# Fitting a helical minibinder to a Pedobacter response regulator

An exposed hydrophobic patch with charges around it poses a double problem: a binder has to cover the nonpolar side chains without leaving the neighboring charges stranded away from water. The target here, a response regulator from Pedobacter (possibly just one domain of it), offered such a surface. All structures and binding effects below were predicted by computation, and none was measured.

Target sequence: MFLYYIPRTFRKSLPSALTMKHKILIVDDDDIALFLHSTLLIDCGAIYEPETFNSASAAISYLEEPVSRDNQYLIFLDINMPEMNGWGFLEKLKGHPLQNNIQVVMVTSSTESSEKKKALDIRLVKDFLIKPLKEQDLYDLQAVQNIDSFFNKGDNLA

Starting binder, 82 residues: GGDDDDSRDDARRELRRLRRILEELEEELRALIYIFRKIFDQLSPEERRQFRDIMTELYTIIQKIRRKMRELEREIEEDDDD

The two are predicted to dock like this:
């Protein structure tokens, strides 16, 4: 007869998981790449519209805002950018308070295998892809990496 | 002409040709992007994919041309830029 009632308010008072957003960032100095990749990610079911940055420093500033501390990030990152390149961006993330909330996918014009090996040795970097990003890349990425939380299931996997 | 450096003249001529082609392709790509933005909500998912594939191919061609132009610019000029 007696199922013990556990007040839902006690369990609902743990808000961090309920307020966490899974946001996609795109960092590339080429505005056309930002557009093409953003529209692809939206069509593939990104829960939130990707945030786009045409410089590494702009993306770093965004991540340092107080609201960013509650979020998880998937970052599509170009290597070849003026002033601070993709390697410099990754160095800034090394030891950053959010580093455990960040997953990086490199998306670059380079086909050099040495850059791919260098990138994949970095703990934050989950994959190394050739620009431009394609739909098949996202399917392959979802099959191997734990990034499902950034996308709506059911609407965009068919 | 009777220039004493036919190789650099060939590179300059090719650079001018590629610049004209690049300008035309960039104009086409920006026109396609403009159209895509206006009709996005009217396109099926498959139509958006096909349209984006066309823009992506054009983007790839533009990047190859830009790379070739940078190679020609360095060939015309010495490696010391300063």
């Amino acid at each position: 007869m007696f199922l013990y009632y556990i007040p839902r308010t006690f369990r609902k008072s743990l808000p961090s998981a309920l307020t966490m957003k899974h946001k996609i960032l795109i960092v590339d100095d080429d505005d056309i790449a930002l557009f093409l990749h953003s529209t692809l990610l939206i069509d593939c079911g990104a829960i939130y519209e990707p945030e786009t940055f045409n410089s590494a420093s702009a993306a770093i500033s965004y991540l340092e805002e107080p609201v960013s501390r509650d979020n998880q990030y998937l970052i599509f990152l170009d290597i070849n950018m003026p002033e601070m390149n993709g390697w410099g961006f990754l160095e800034k993330l090394k030891g950053h308070p959010l580093q455990n909330n960040i997953q990086v996918v490199m998306v670059t014009s380079s086909t050099e295998s040495s850059e791919k090996k260098k990138a994949l040795d970095i703990r934050l970097v989950k994959d190394f892809l050739i620009k431009p990003l394609k739909e098949q890349d996202l399917y392959d990425l979802q099959a191997v990496q734990n990034i499902d939380s950034f996308f709506n299931k059911g609407d965009n996997l068919a | 002409g009777g220039d004493d450096d036919d190789s650099r003249d060939d590179a300059r001529r090719e650079l001018r040709r590629l610049r004209r082609i690049l300008e035309e392709l960039e104009e086409e790509l920006r026109a396609l992007i403009y159209i895509f933005r206006k009709i996005f909500d009217q396109l099926s998912p498959e139509e958006r994919r096909q349209f984006r594939d066309i823009m992506t191919e054009l983007y790839t061609i533009i990047q190859k041309i830009r790379r070739k132009m940078r190679e020609l610019e360095r060939e015309i000029e010495e490696d010391d830029d300063d």

On the target, helical I32, F35, L36 and L40 and the loop residue P132 supplied nonpolar surface, bordered by D30, D43, K131, K134 and E135. The binder faced them with two helices. Each variant was made from the best design so far, the incumbent, and compared with it. All substitutions were in the binder.

## The acidic edge and the first helix

R48E reversed the charge of a second-helix arginine that had packed against the target's D43 and formed a salt bridge with it. The variant scored above the starting design and became the incumbent. E48 now sat near a like charge, which could hardly explain the gain. Elsewhere, binder R30, M55 and Q63 picked up contacts with target I32, F35 and K131, respectively, so the binder may have settled into a better fit.

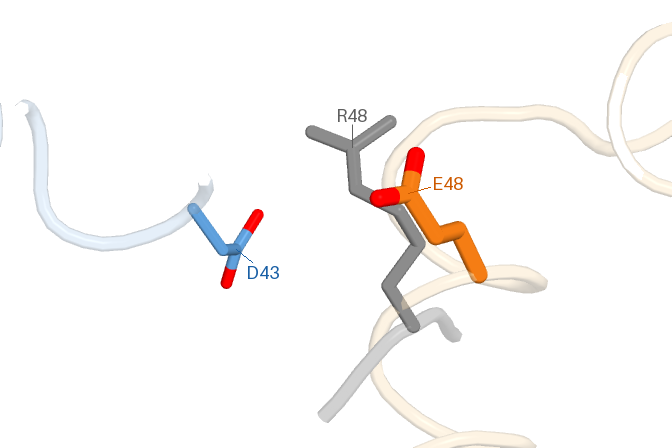
R48E beside target D43, with the old side chain in gray, the new one in orange and target residues in blue. Throughout, dashed lines are the polar contacts of just the one model drawn; only those that persist from model to model count as bonds in the text.

R30P and I33L came together in the first helix, where R30 had touched target I32 and I33 had lain against I32 and F35. Computed binding went down. L33 kept both partners, while P30 only grazed I32. Proline lacks a backbone amide hydrogen and tends to disrupt helices, making it the likelier culprit, though the pair was never separated.

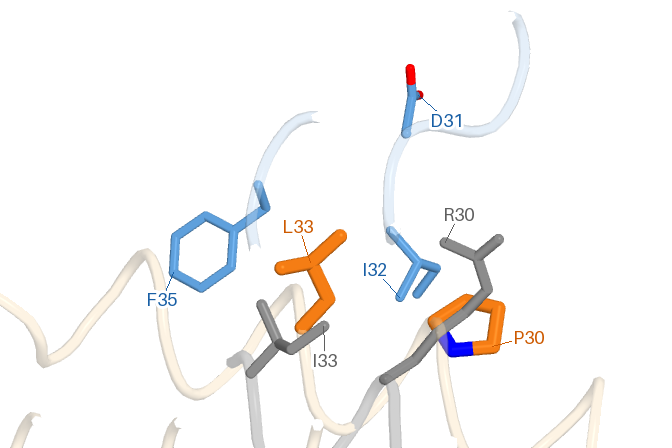
I33L and R30P with target D31, I32 and F35.

## The second helix and the target's loops

M55E and R70L replaced a methionine resting on target F35 and L36 and an arginine hydrogen-bonded to target S109. The predicted loss was large. E55 retained only L36, and L70 merely brushed target N80. Placing a carboxylate against nonpolar surface was plausibly costly, but the lost arginine could also have contributed.

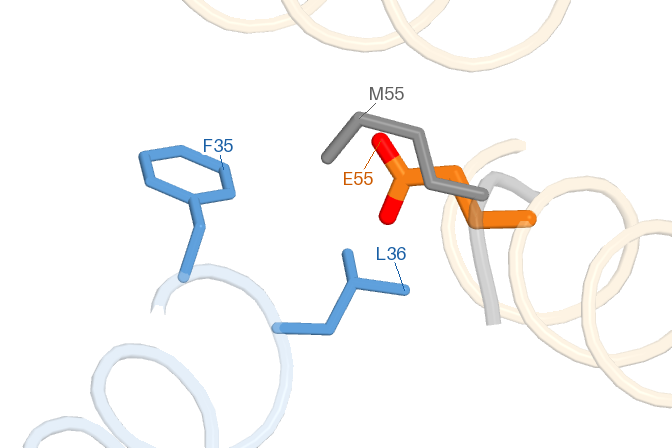
M55E with target F35 and L36.

T60L enlarged a threonine that had sat against target P132. This variant scored far below the incumbent. L60 still touched the proline, but binder Y59 and Q63 lost target K131, and R70 lost its bond to S109. The longer side chain probably propped the helix away from these loops.

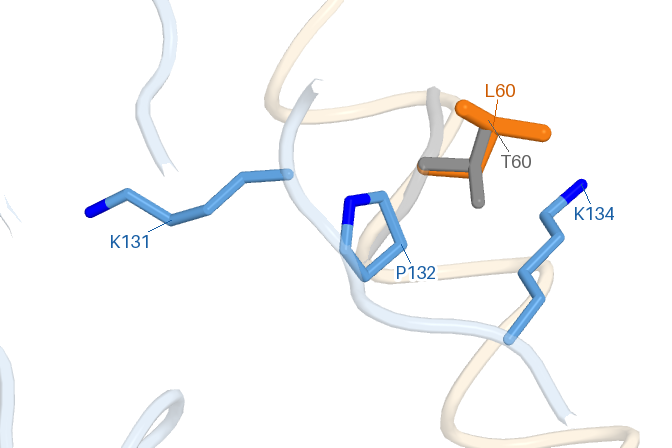
T60L with target K131, P132 and K134.

Q63Y put an aromatic ring in place of a glutamine that had leaned on target K131. Computed binding fell sharply. Y63 touched S109 and K131 and hydrogen-bonded to the latter, yet binder Y59 lost its own K131 contact. The ring may have gained its interactions by crowding its neighbor.

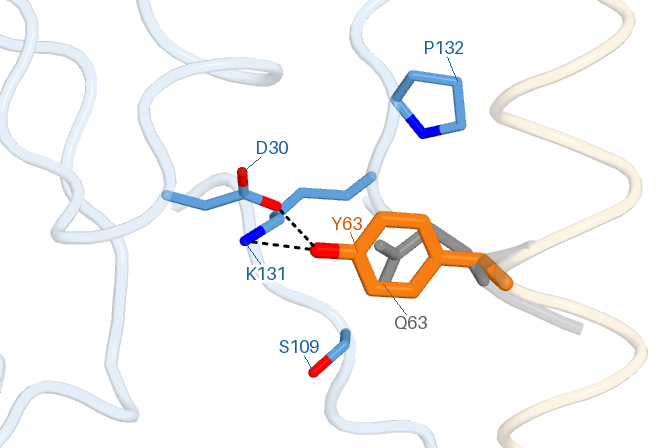
Q63Y with target D30, S109, K131 and P132.

Q63V exchanged the same glutamine, with its K131 contact, for a small branched residue. The prediction was essentially unchanged, and the incumbent stayed. V63 reached target S109 and K131 without displacing Y59, suggesting that size mattered more than polarity here.

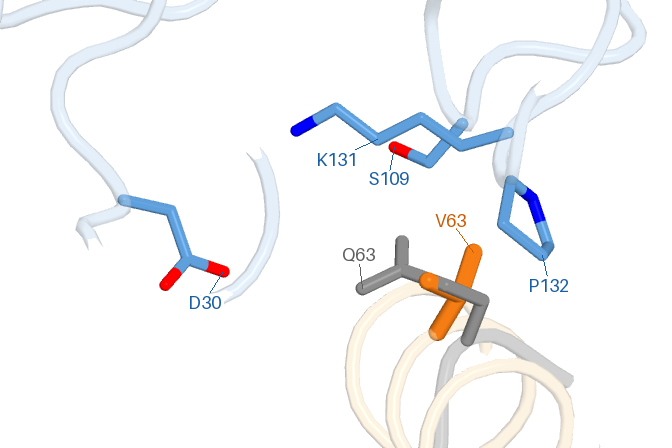
Q63V with target D30, S109, K131 and P132.

## The hydrophobic patch and its borders

R49Y removed a salt bridge to target E135, while M55V shortened the side chain covering target F35 and L36. The pair was computed to be unfavorable. Y49 hardly reached E135, V55 touched only L36, and binder Y59 slipped off K131. New salt bridges from binder R30 and R74 to target D30 and E112 apparently did not compensate, and either substitution could have caused the loss.

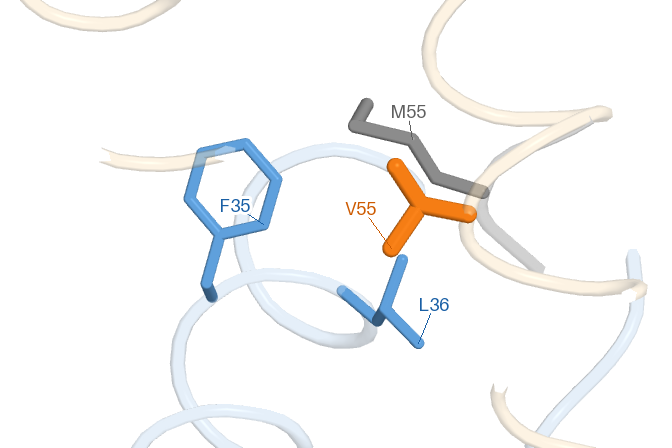
M55V with target F35 and L36.

I33W and R67L altered an isoleucine lying on target I32 and F35 and an arginine lying on target T111. The variant was predicted to bind worse. W33 kept the same partners, L67 scarcely met T111, and binder R52 no longer packed against target D43. The bulky indole may have shifted the binder, or leucine may have been too short.

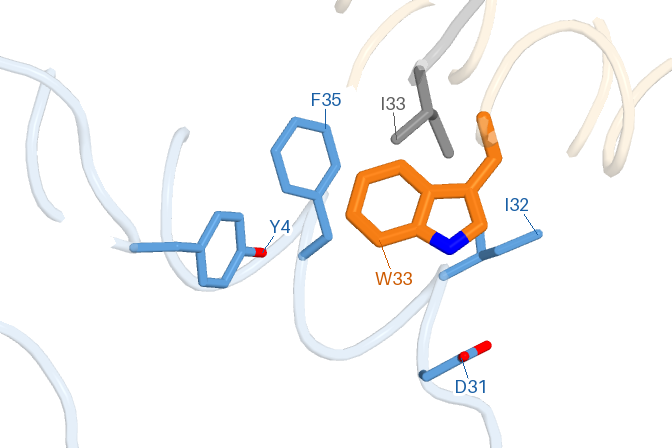
I33W with target Y4, D31, I32 and F35.

Y59S and R70E were combined next. Y59 had hydrogen-bonded to target D30 and packed against D30, I32, A33, L36, K131 and P132, while R70 had bonded to target S109. A large predicted loss followed. S59 reached only P132, E70 made no lasting contact, and binder T56 lost P132. Removing the ring probably left a cavity, although R70E could have shared the blame.

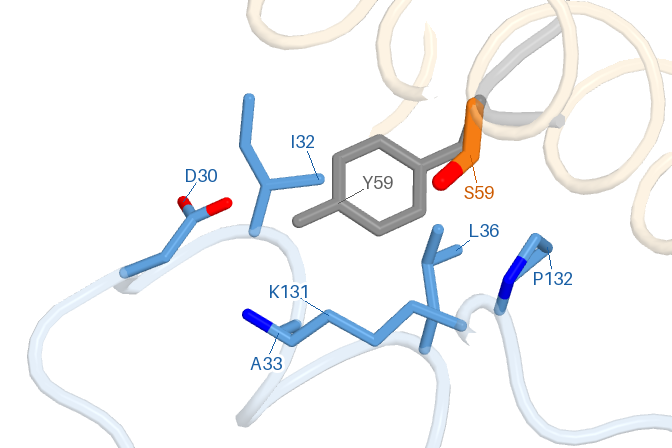
Y59S with target D30, I32, A33, L36, K131 and P132.

## The far end of the second helix

Q63N trimmed a methylene from the glutamine beside target K131. It scored level with the incumbent and was not kept. N63 preserved the contact, consistent with a position that accepted modest side chains, polar or not, but had little room for tyrosine.

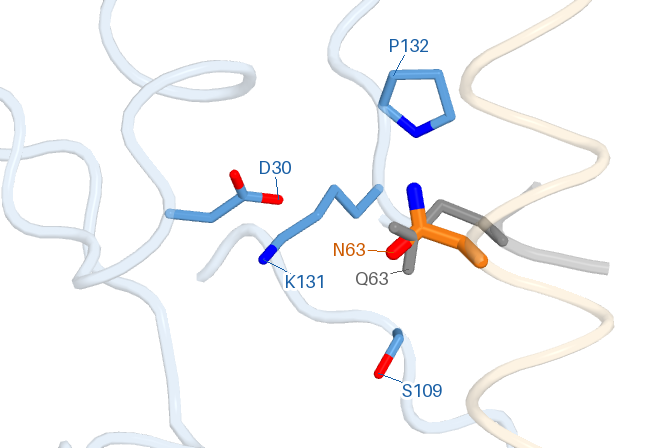
Q63N with target D30, S109, K131 and P132.

R74M neutralized an arginine that only skimmed target E112. Computed binding hardly moved, so the incumbent remained. M74 was just as marginal a contact, suggesting that this peripheral charge had contributed little.

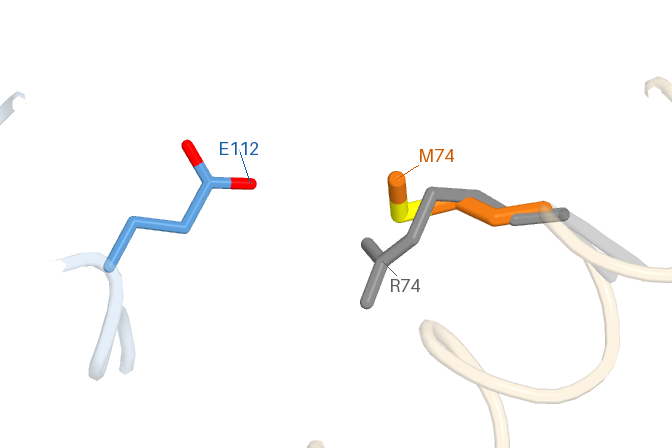
R74M with target E112.

## The middle of the interface

Y59V, on its own, replaced the tyrosine that had spanned target D30, I32, A33, L36, K131 and P132. The substitution was computed to be strongly unfavorable. No reliable bound arrangement emerged, so its contacts could not be read. Together with the serine variant, this suggested that the position needed tyrosine's reach, its hydroxyl or both.

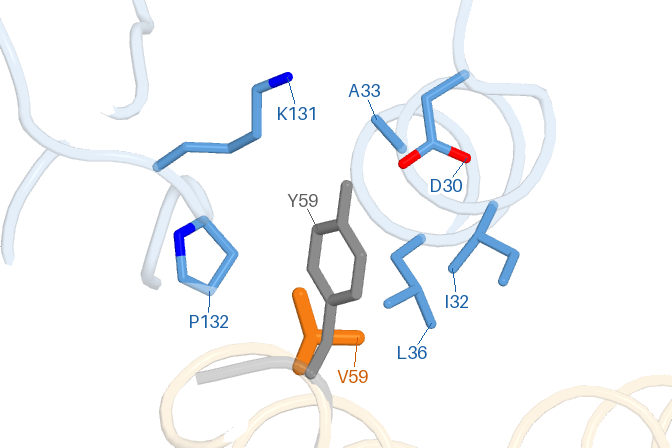
Y59V, laid onto the earlier design's pose, with target D30, I32, A33, L36, K131 and P132.

R30V and M55F changed the arginine on target I32 and the methionine on target F35 and L36. The variant scored below the incumbent. F55 held both partners, but V30 made only a glancing contact with I32, and binder I33 lost that residue. Poorer coverage of I32 or a stiffer side chain at 55 could have been responsible.

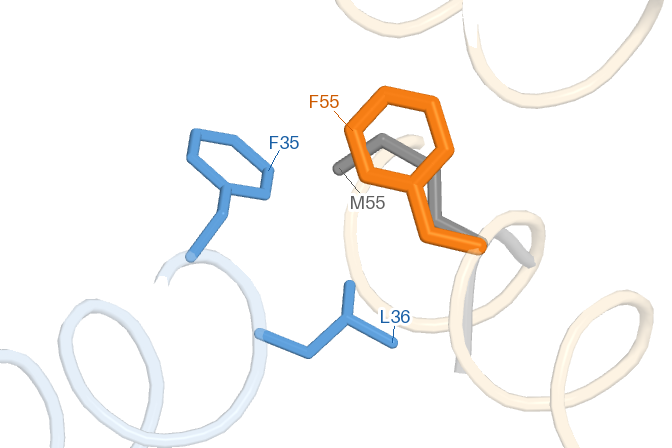
M55F with target F35 and L36.

M55E returned, this time with R70H, again replacing the methionine on target F35 and L36 and the arginine bonded to S109. Computed binding dropped steeply, and the complex could not be modeled with confidence. A charge on the hydrophobic patch remained a reasonable suspect, but both glutamate variants had also removed R70.

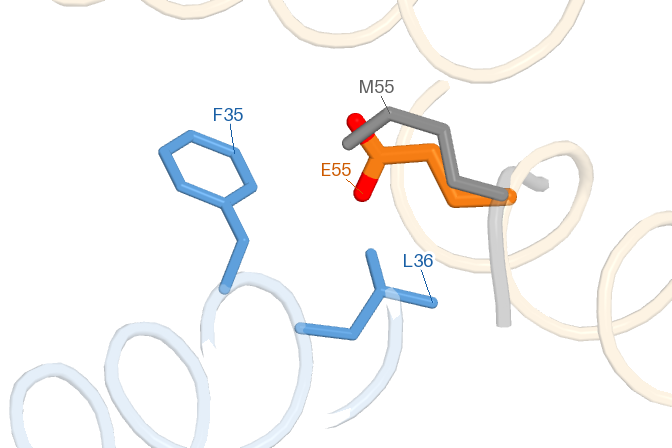
M55E with target F35 and L36.

L29M, at a leucine touching target I32, was paired with M55F over target F35 and L36. The result was a predicted loss. M29 extended to L36, F55 kept the methionine's partners, and binder E26 gained I32, so the contacts did not explain the outcome. Its presence in two losing pairs cast suspicion on F55, whose rigid ring may have fitted less well than flexible methionine.

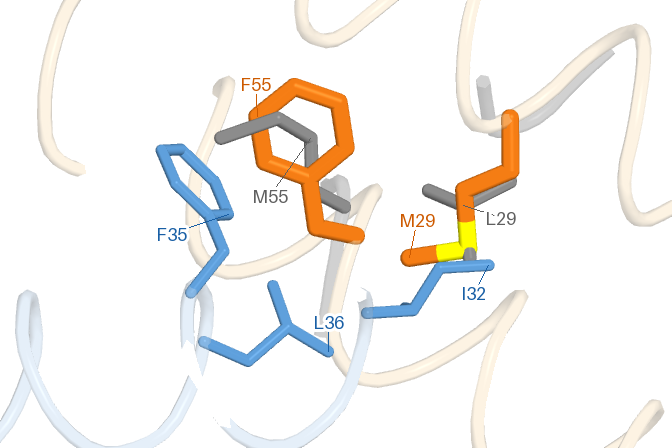
M55F and L29M with target I32, F35 and L36.

F36Y and F51Y added hydroxyls to two binder rings, the first resting on target F35 and the second without a persistent target contact. Predicted binding stayed about the same, and neither was retained. Y36 still met F35, Y51 remained out of contact, and binder T60 gained a hydrogen bond to target K134. The added hydroxyls presumably found room without doing much.

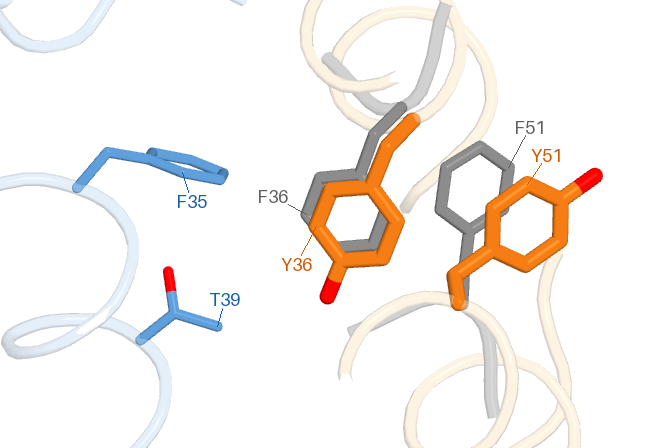
F36Y and F51Y with target F35 and T39.

## Around the target's P132

T56I and T60A replaced two threonines that had both touched target P132, with T56 also touching K134. The variant was predicted to bind better and became the incumbent. I56 packed against target L36, L40 and P132, while A60 kept P132. Binder R52 took over the E135 salt bridge from R49, and M55 lost F35. Isoleucine plausibly joined the target's helix and loop in one nonpolar contact, and alanine suited the tight space implied by T60L, but neither was tested alone.

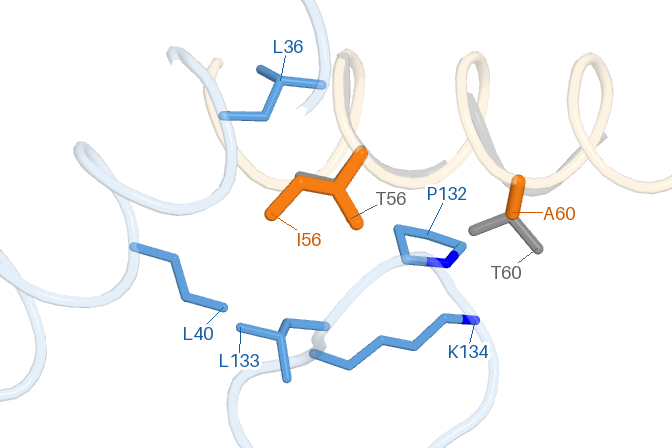
T56I and T60A with target L36, L40, P132, L133 and K134.

## The periphery and the acidic edge

E24R, in the first helix, and P45F, in the second, changed residues with no sustained target contact. They brought a predicted gain, and this variant took over as incumbent. Neither new side chain made a stable contact either, although binder R49 regained its salt bridge to target E135. The contacts offered little explanation; an indirect effect through helix geometry or overall charge was possible.

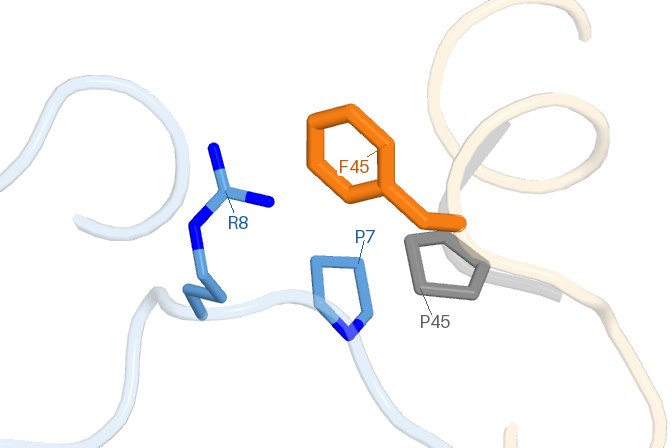
P45F with target P7 and R8, the old binder laid onto the new pose.

R52D reversed an arginine that had packed against target T39, L40 and D43 and formed salt bridges with D43 and E135. It scored far below the incumbent. D52 faced the like charge of D43 with those interactions gone, and binder I56 lost target L36. Arginine had probably served twice over, its aliphatic stem covering nonpolar surface and its tip pairing with the acids.

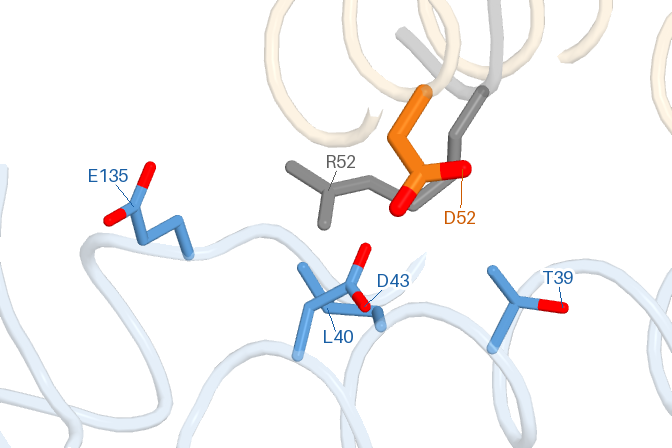
R52D with target T39, L40, D43 and E135.

## What the target asks of a binder

The best design carried E24R, P45F, R48E, T56I and T60A. It scored far above the starting binder, and its interface was modeled with confidence.

Final sequence: GGDDDDSRDDARRELRRLRRILERLEEELRALIYIFRKIFDQLSFEEERQFRDIMIELYAIIQKIRRKMRELEREIEEDDDD

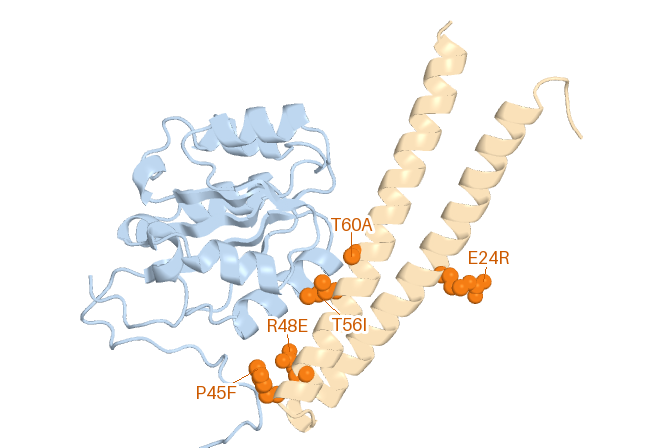
The final complex, with the target in pale blue, the binder in pale orange and side chains that differ from the start as orange spheres.

The predictions favored an interface built around binder Y59, whose ring spanned the target's helix and the K131–P132 loop and which hydrogen-bonded to target D30. They also favored arginine at binder 52, reaching across target L40 to D43 and E135. Between these anchors, the preferred combination was isoleucine at 56 and alanine at 60, with a modest side chain at 63. Binder L29, I33 and F36 covered the target's I32 and F35, and M55 covered its L36. Keeping M55 and R70 was the safer choice, though neither was changed alone.

The clearest things to avoid were a small residue at binder 59, an acid at 52 and added bulk at 60 or 63. Paired substitutions also cautioned against an acid at 55 and proline at 30. Charge had to be judged position by position: near the same target D43, an acid gave a predicted gain at binder 48 and a large predicted loss at 52.